Engineer: The target is HypA, a bacterial hydrogenase maturation factor. Its site spans an exposed strand, the neighbouring helix and a patch of loops and short strands. We start from a 94-residue minibinder.

Target: MHELSVTENILQITLKHAQQAGAKSVTDVHLVIGELSSIIDDSVQFYWDMITENTICQSAQLHFTRIPAKMLCQNCKQEFTIEHGPIPCPSCGSVNLRVIQGEEFWVDSIEIQKEE

Starting binder: GRARVPIPEEERDLLLSDPLLDVHIGVVPRDGGAEVYVYAIRRRGRRTSQRTAPLRARSRELAERVQRVAREAEALPAADDLDALIARLREAAQ

Co-folded model of the target and the binder:
Amino acid sequence: MHELSVTENILQITLKHAQQAGAKSVTDVHLVIGELSSIIDDSVQFYWDMITENTICQSAQLHFTRIPAKMLCQNCKQEFTIEHGPIPCPSCGSVNLRVIQGEEFWVDSIEIQKEE
Amino acid sequence: GRARVPIPEEERDLLLSDPLLDVHIGVVPRDGGAEVYVYAIRRRGRRTSQRTAPLRARSRELAERVQRVAREAEALPAADDLDALIARLREAAQ
């Protein structure tokens, strides 16, 4: 399962940095995901709820920030965003396009509660 | 006390440790058939490569076959280069 493996990696990164920072619990995880990524937010959330049980991340809220998909027309050099999959260049009709944004995926930050 | 902990940039690609092939398909009706637009992106750790191409399919059935072949390619190890993938999809559109 693609999203399970990804979600396990999110947890590992989160736990590593939470432990290094002396966290009592993790309250939030901020994820950045490109719109062209095959990762589905609801699937990540589903696996997150399962695998975080009895960890310091159990009640952590996931925040998904989507990065818009952007194409570069190699013919006319214009950049344009897309919403629903590939289209010809809206300016010149060329299909000689390159994806320049929209395949990102990372953990950007976490928020923790420290016991003091 | 609450704190925000940023994750270092060098860890950004750790979530996708396996090679991935993403194929994005657009289909536009043309002349009683379809034109299929393909954007194939291969990610190997921190490296990406991509290929785009129009493919002409003379029917919606052929366009659907192209999508099916693309899905099958995404399930395989990313051993083939992107030109070979495009050639395979172009054959499926015939």

Analyst: Every binding verdict here is a prediction drawn from a modelled interface, so neither structures nor outcomes are measured. The binder's first strand pairs with the target's exposed strand, its first helix meets the target's helix, and its other strands cover the patch. Each trial makes swaps in the reference, the best binder so far.

Engineer: Tell me what R2K+L16R does to predicted affinity.

Analyst: Lowers it. In the reference, first-strand R2 hydrogen-bonds to target T27 and forms salt bridges with target D28 and E111, while loop residue L16 rests on target F105. The variant has no reliable pose, so a poor fit of charge against that ring is only an inference.

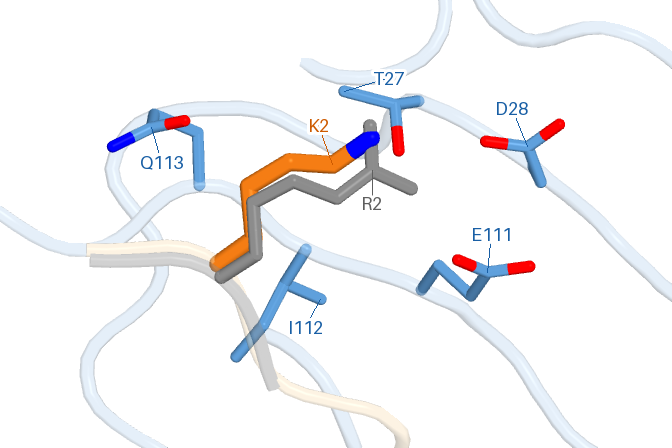
R2K beside target T27, D28 and E111, with the old side chain gray, the new one orange and target residues blue. Throughout, dashed lines are the polar contacts of just the one model drawn; only those that persist from model to model count as bonds in the text.

Engineer: Does R4L+P8S leave modelled binding better or worse?

Analyst: Worse. First-strand R4 hydrogen-bonds to target S109 and lies against target E111, and loop residue P8 touches target H17. Leucine's side chain cannot make that bond, though the variant's placement is too uncertain to assign blame.

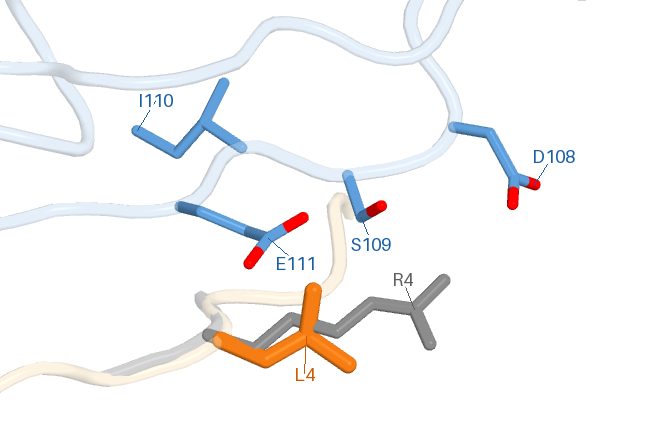
R4L beside target S109 and E111.

Engineer: How does R4K+P54E compare with the reference in predicted affinity?

Analyst: It falls short. Lysine keeps R4's charge with less reach, and glutamate puts a charge where fourth-strand P54 meets hydrophobic target V95. Either might matter, but there is no dependable pose to consult.

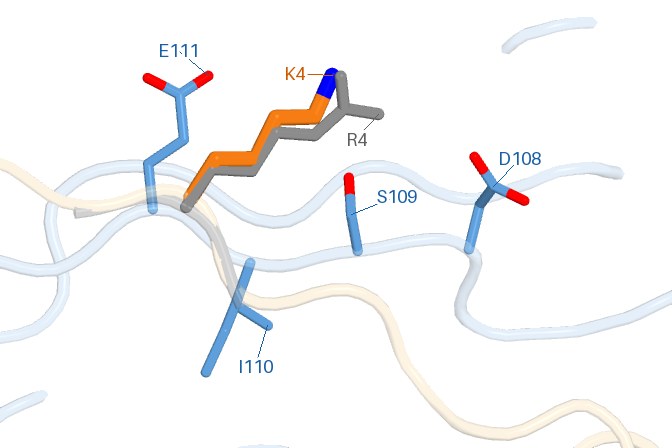
R4K beside target S109 and E111.

Engineer: Does E11R+Y39N weaken or strengthen the expected grip?

Analyst: Weakens it greatly. Binder helix residue E11 pairs with target K16 and hydrogen-bonds to target H17, while third-strand Y39 lies against target M71, P86 and L97. The new contacts are unresolved, but charge repulsion and lost hydrophobic bulk are both plausible.

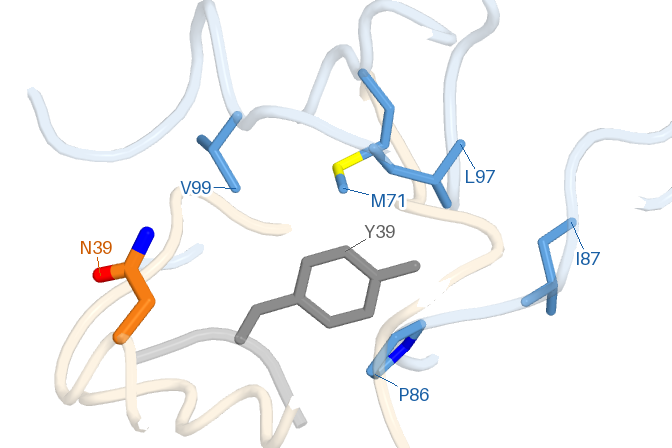
Y39N laid onto the earlier design's pose, near target M71, P86 and L97.

Engineer: Is H24R+Q50L harmful or helpful to the modelled complex?

Analyst: Harmful. Second-strand H24 touches target L36 and P86 and hydrogen-bonds to target E103. Fourth-strand Q50 bonds to the backbone of target V99, which leucine's side chain cannot do. The variant settles into no clear pose, leaving both swaps suspect.

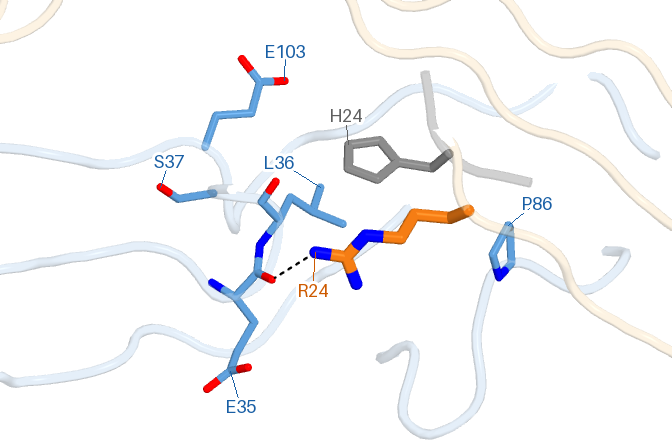
H24R beside target L36, P86 and E103.

Engineer: Claim: I7K+Y39V and the reference are predicted to bind about equally. True or false?

Analyst: False; the variant is predicted to bind far worse. Loop residue I7 nestles between target helix residues I13 and H17 and target strand residues V107 to S109. Lysine may bury a charge there, and valine may be too short for Y39's patch, but no trustworthy pose confirms either.

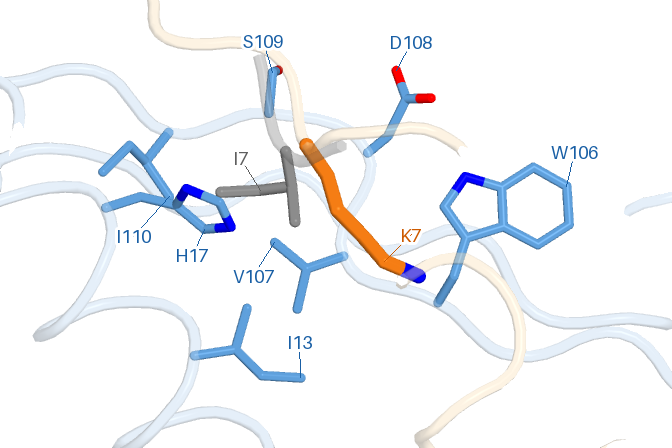
I7K among target I13, H17, V107 and D108.

Engineer: What does L14A+T52F do to computed affinity?

Analyst: Raises it, and both swaps enter the reference. Fourth-strand T52 only grazes the target, whereas F52 lies against target M71, P86, V95 and L97. In the binder helix, A14 sits on target I13, which L14 only brushes. Covering the hydrophobic patch is a likely benefit, though neither swap is tested alone.

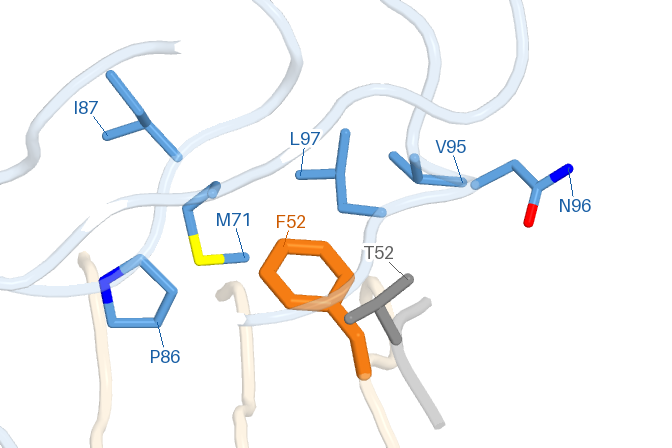
T52F among target M71, P86, V95 and L97.

Engineer: Does S17G+P19H leave predicted binding better or worse?

Analyst: Neither; it looks about equal, so the reference stays. Glycine gives up S17's hydrogen bond to target N9, and binder position 19 makes no lasting contact either way. These loop side chains seem to contribute little.

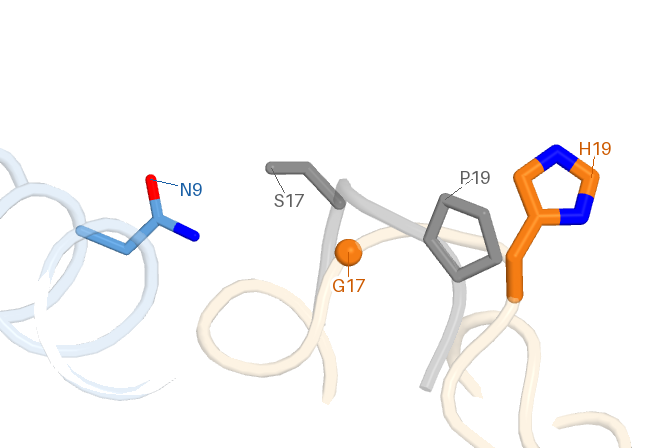
S17G+P19H with target N9.

Engineer: How does D22S+P54R compare in expected affinity?

Analyst: It matches the reference closely and is not kept. Second-strand S22 retains D22's hydrogen bond to target S38 and adds bonds to the backbone of target L36 and S38. R54 only skims target V95, where P54 sits snugly. The changes may cancel, or both may be minor.

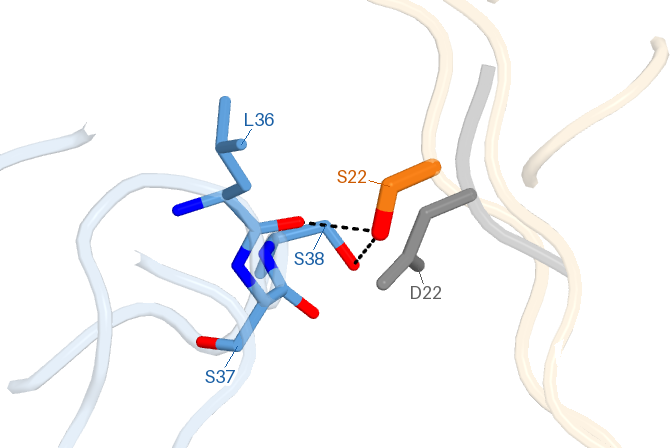
D22S beside target L36, S37 and S38.

Engineer: Does L15F+D22T weaken or strengthen the modelled grip?

Analyst: Neither, and the reference stands. Binder helix residue L15 reaches target I10, I13, F105 and W106, among others. F15 shifts toward target E104 and F105, while binder R12 and A14 gain backbone hydrogen bonds that may compensate. T22 touches target S38 without D22's hydrogen bond.

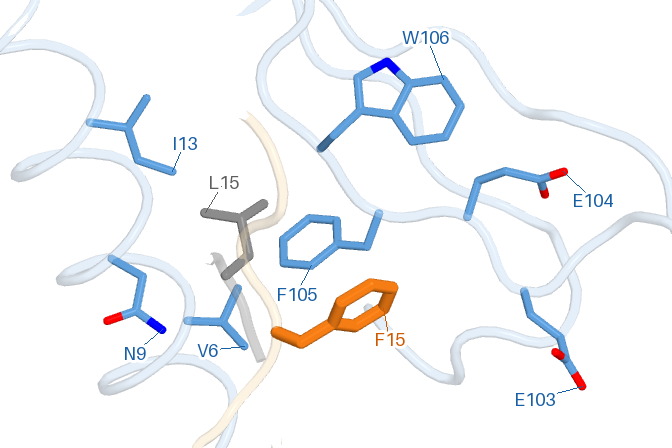
L15F among target N9, I13, E104 and F105.

Engineer: Is R2K+Y39W harmful or helpful to the predicted complex?

Analyst: Roughly neutral, so neither swap is kept. K2 holds the salt bridge to target E111 but loses target D28. W39 stays on target P86, trading target L36, V99 and E103 for M71 and I82, while binder F52 loses target M71. The larger ring seems mainly to redistribute contact.

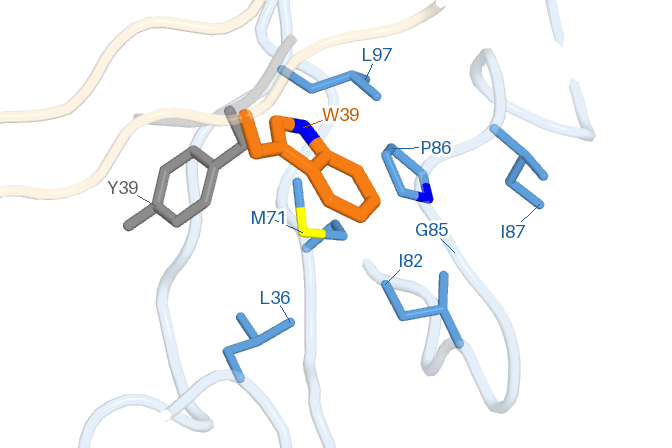
Y39W among target L36, M71, I82 and P86.

Engineer: Claim: T48S+P54R and the reference have about equal computed affinity. True or false?

Analyst: False; the variant is predicted to bind better and becomes the reference. On the fourth strand, S48 hydrogen-bonds to target E103, where T48 has no stable contact. R54 keeps proline's contact with target V95 and bonds to the backbone of target G93. P54R brings no gain alongside D22S, so S48 may matter, but neither trial isolates it.

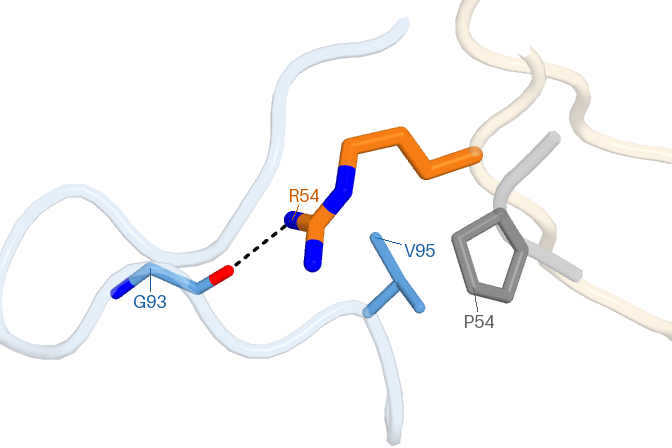
P54R beside target G93 and V95.

Engineer: Tell me what H24R+R54V does to expected affinity.

Analyst: Lowers it. R24 still touches target L36 but loses histidine's bond to that backbone and its contact with target P86. V54 keeps target V95 but loses the bond to target G93. Both variants carrying H24R fall behind, suggesting that the compact ring fits better.

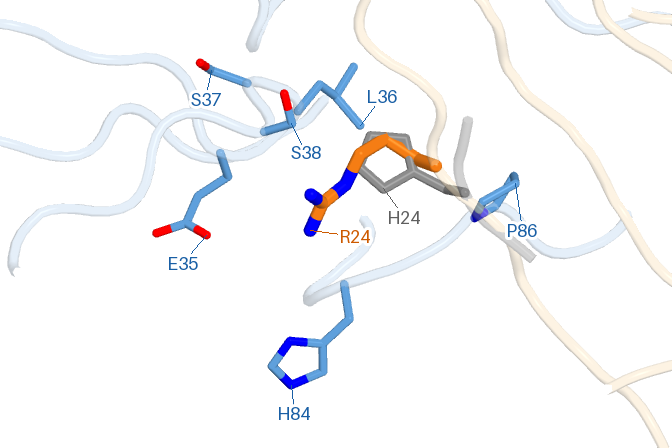
H24R beside target L36, S38 and P86.

Engineer: Does I41V+R43M leave computed binding better or worse?

Analyst: Far worse. On the third strand, I41 leans on target L36, and R43 lies along target E103 and hydrogen-bonds to its backbone. Both replacements merely brush target E103. Losing a hydrophobic contact and a polar anchor together probably loosens this stretch.

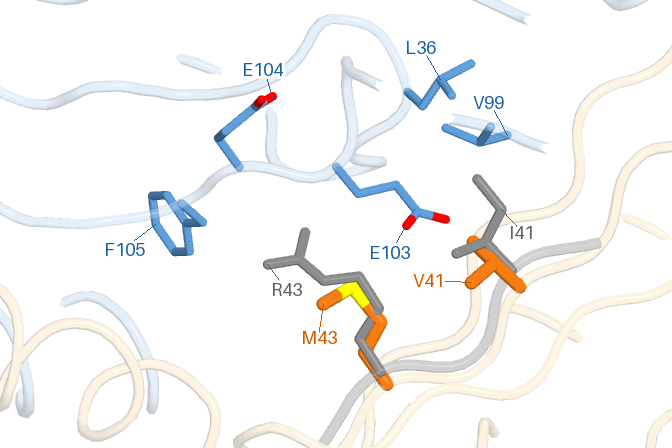
I41V+R43M near target L36 and E103.

Engineer: How does Y39L+Q50H compare in predicted affinity?

Analyst: It far outperforms the reference, and both swaps carry forward. L39 keeps tyrosine's contacts with target L36, M71 and P86 and adds target V99. H50 preserves glutamine's backbone bond to target V99 and adds contact with target R98. Leucine may fit this hydrophobic hollow more neatly, but these modest changes neither fully explain the gain nor divide the credit.

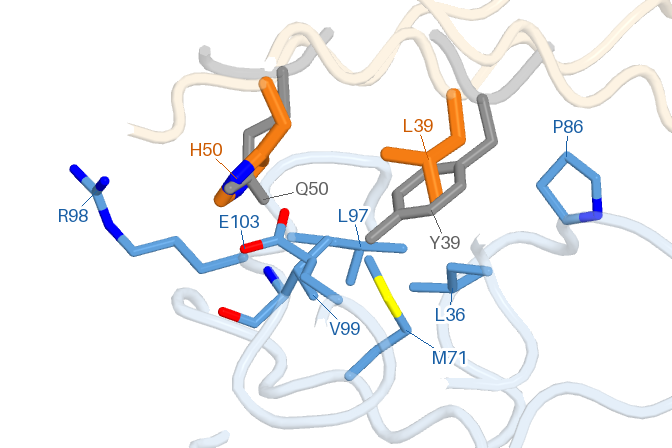
Y39L+Q50H among target L36, M71, P86, R98 and V99.

Engineer: Does S17A+H50N weaken or strengthen the expected grip?

Analyst: It is essentially unchanged, and the reference stays. A17 loses only a glancing contact with target N9. N50 still touches target V99 but gives up that backbone bond and target R98, perhaps offset by a new hydrogen bond to target E103.

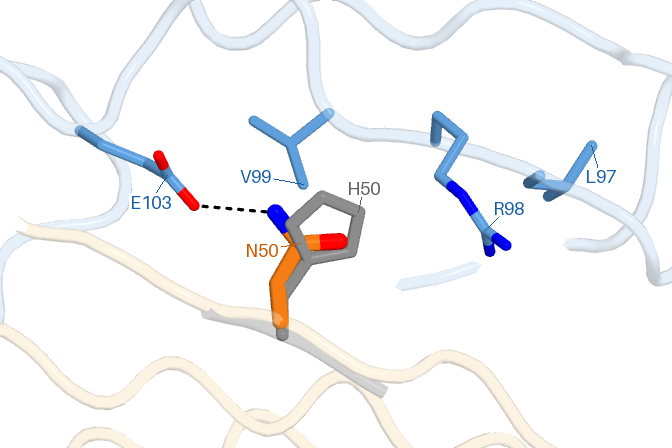
H50N beside target R98, V99 and E103.

Engineer: Is R4P+G26W harmful or helpful to the modelled complex?

Analyst: Harmful. Second-strand W26 reaches target H84, G85 and P86, where glycine hardly makes contact. But P4 loses arginine's hydrogen bond to target S109 and salt bridge to target E111, and binder G1 and A3 lose contacts too. Proline may distort the paired strand.

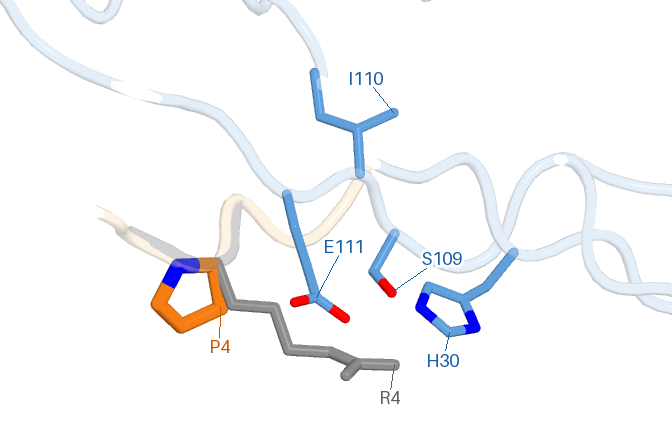
R4P beside target H30, S109 and E111.

Engineer: Claim: L15Y+L39A and the reference are expected to bind about equally. True or false?

Analyst: False; predicted binding is far worse. Y15 bonds to the backbone of target E103 and F105 but abandons leucine's contacts with target N9, I10, I13 and W106. A39 retains only target P86. New polar bonds apparently cannot repay the packing lost at both sites.

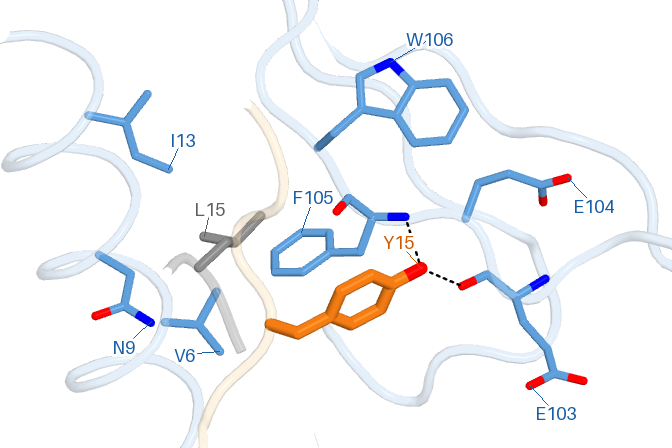
L15Y among target N9, I13, E103 and F105.

Engineer: Which design ranks best overall?

Analyst: The one carrying L14A+Y39L+T48S+Q50H+T52F+P54R. It is predicted to bind far better than the start, with a confidently modelled interface.

Final binder: GRARVPIPEEERDALLSDPLLDVHIGVVPRDGGAEVYVLAIRRRGRRSSHRFARLRARSRELAERVQRVAREAEALPAADDLDALIARLREAAQ

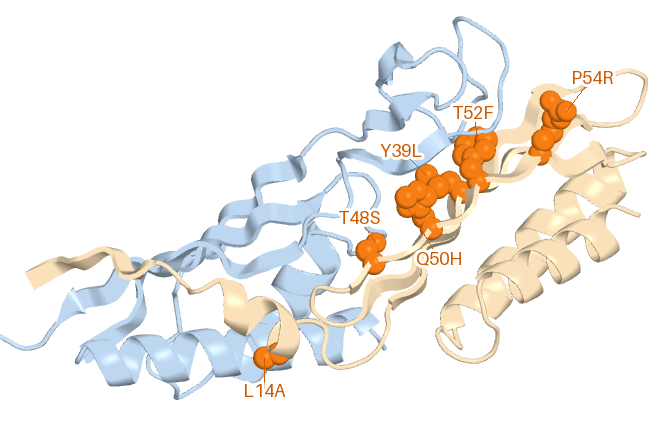
The whole final complex, with the target pale blue, the binder pale orange and side chains that differ from the start as orange spheres.

Engineer: What does this target want from a binder?

Analyst: The predictions favor a first strand paired with the backbone of target I110 to K114, with binder R4 reaching target S109 and E111. Beside it, they favor hydrophobic side chains at binder positions 7 and 15, between the target's helix and strand, and acidic E11 facing target K16.

Over the patch around target M71 and P86, they favor substantial hydrophobic side chains, with leucine at binder position 39 and phenylalanine at 52, and nearby I41 on target L36. Around that patch, binder H24, R43, S48 and H50 supply hydrogen bonds, mostly to the target's backbone. Binder positions 17, 19 and 22 tolerate the swaps tried.

Because the swaps come in pairs, advice on any one position is an inference. Still, the predictions argue against charge at binder positions 7 and 16, arginine at 11 or 24, tyrosine at 15, small side chains at 39, and giving up R4 or the I41 and R43 pair.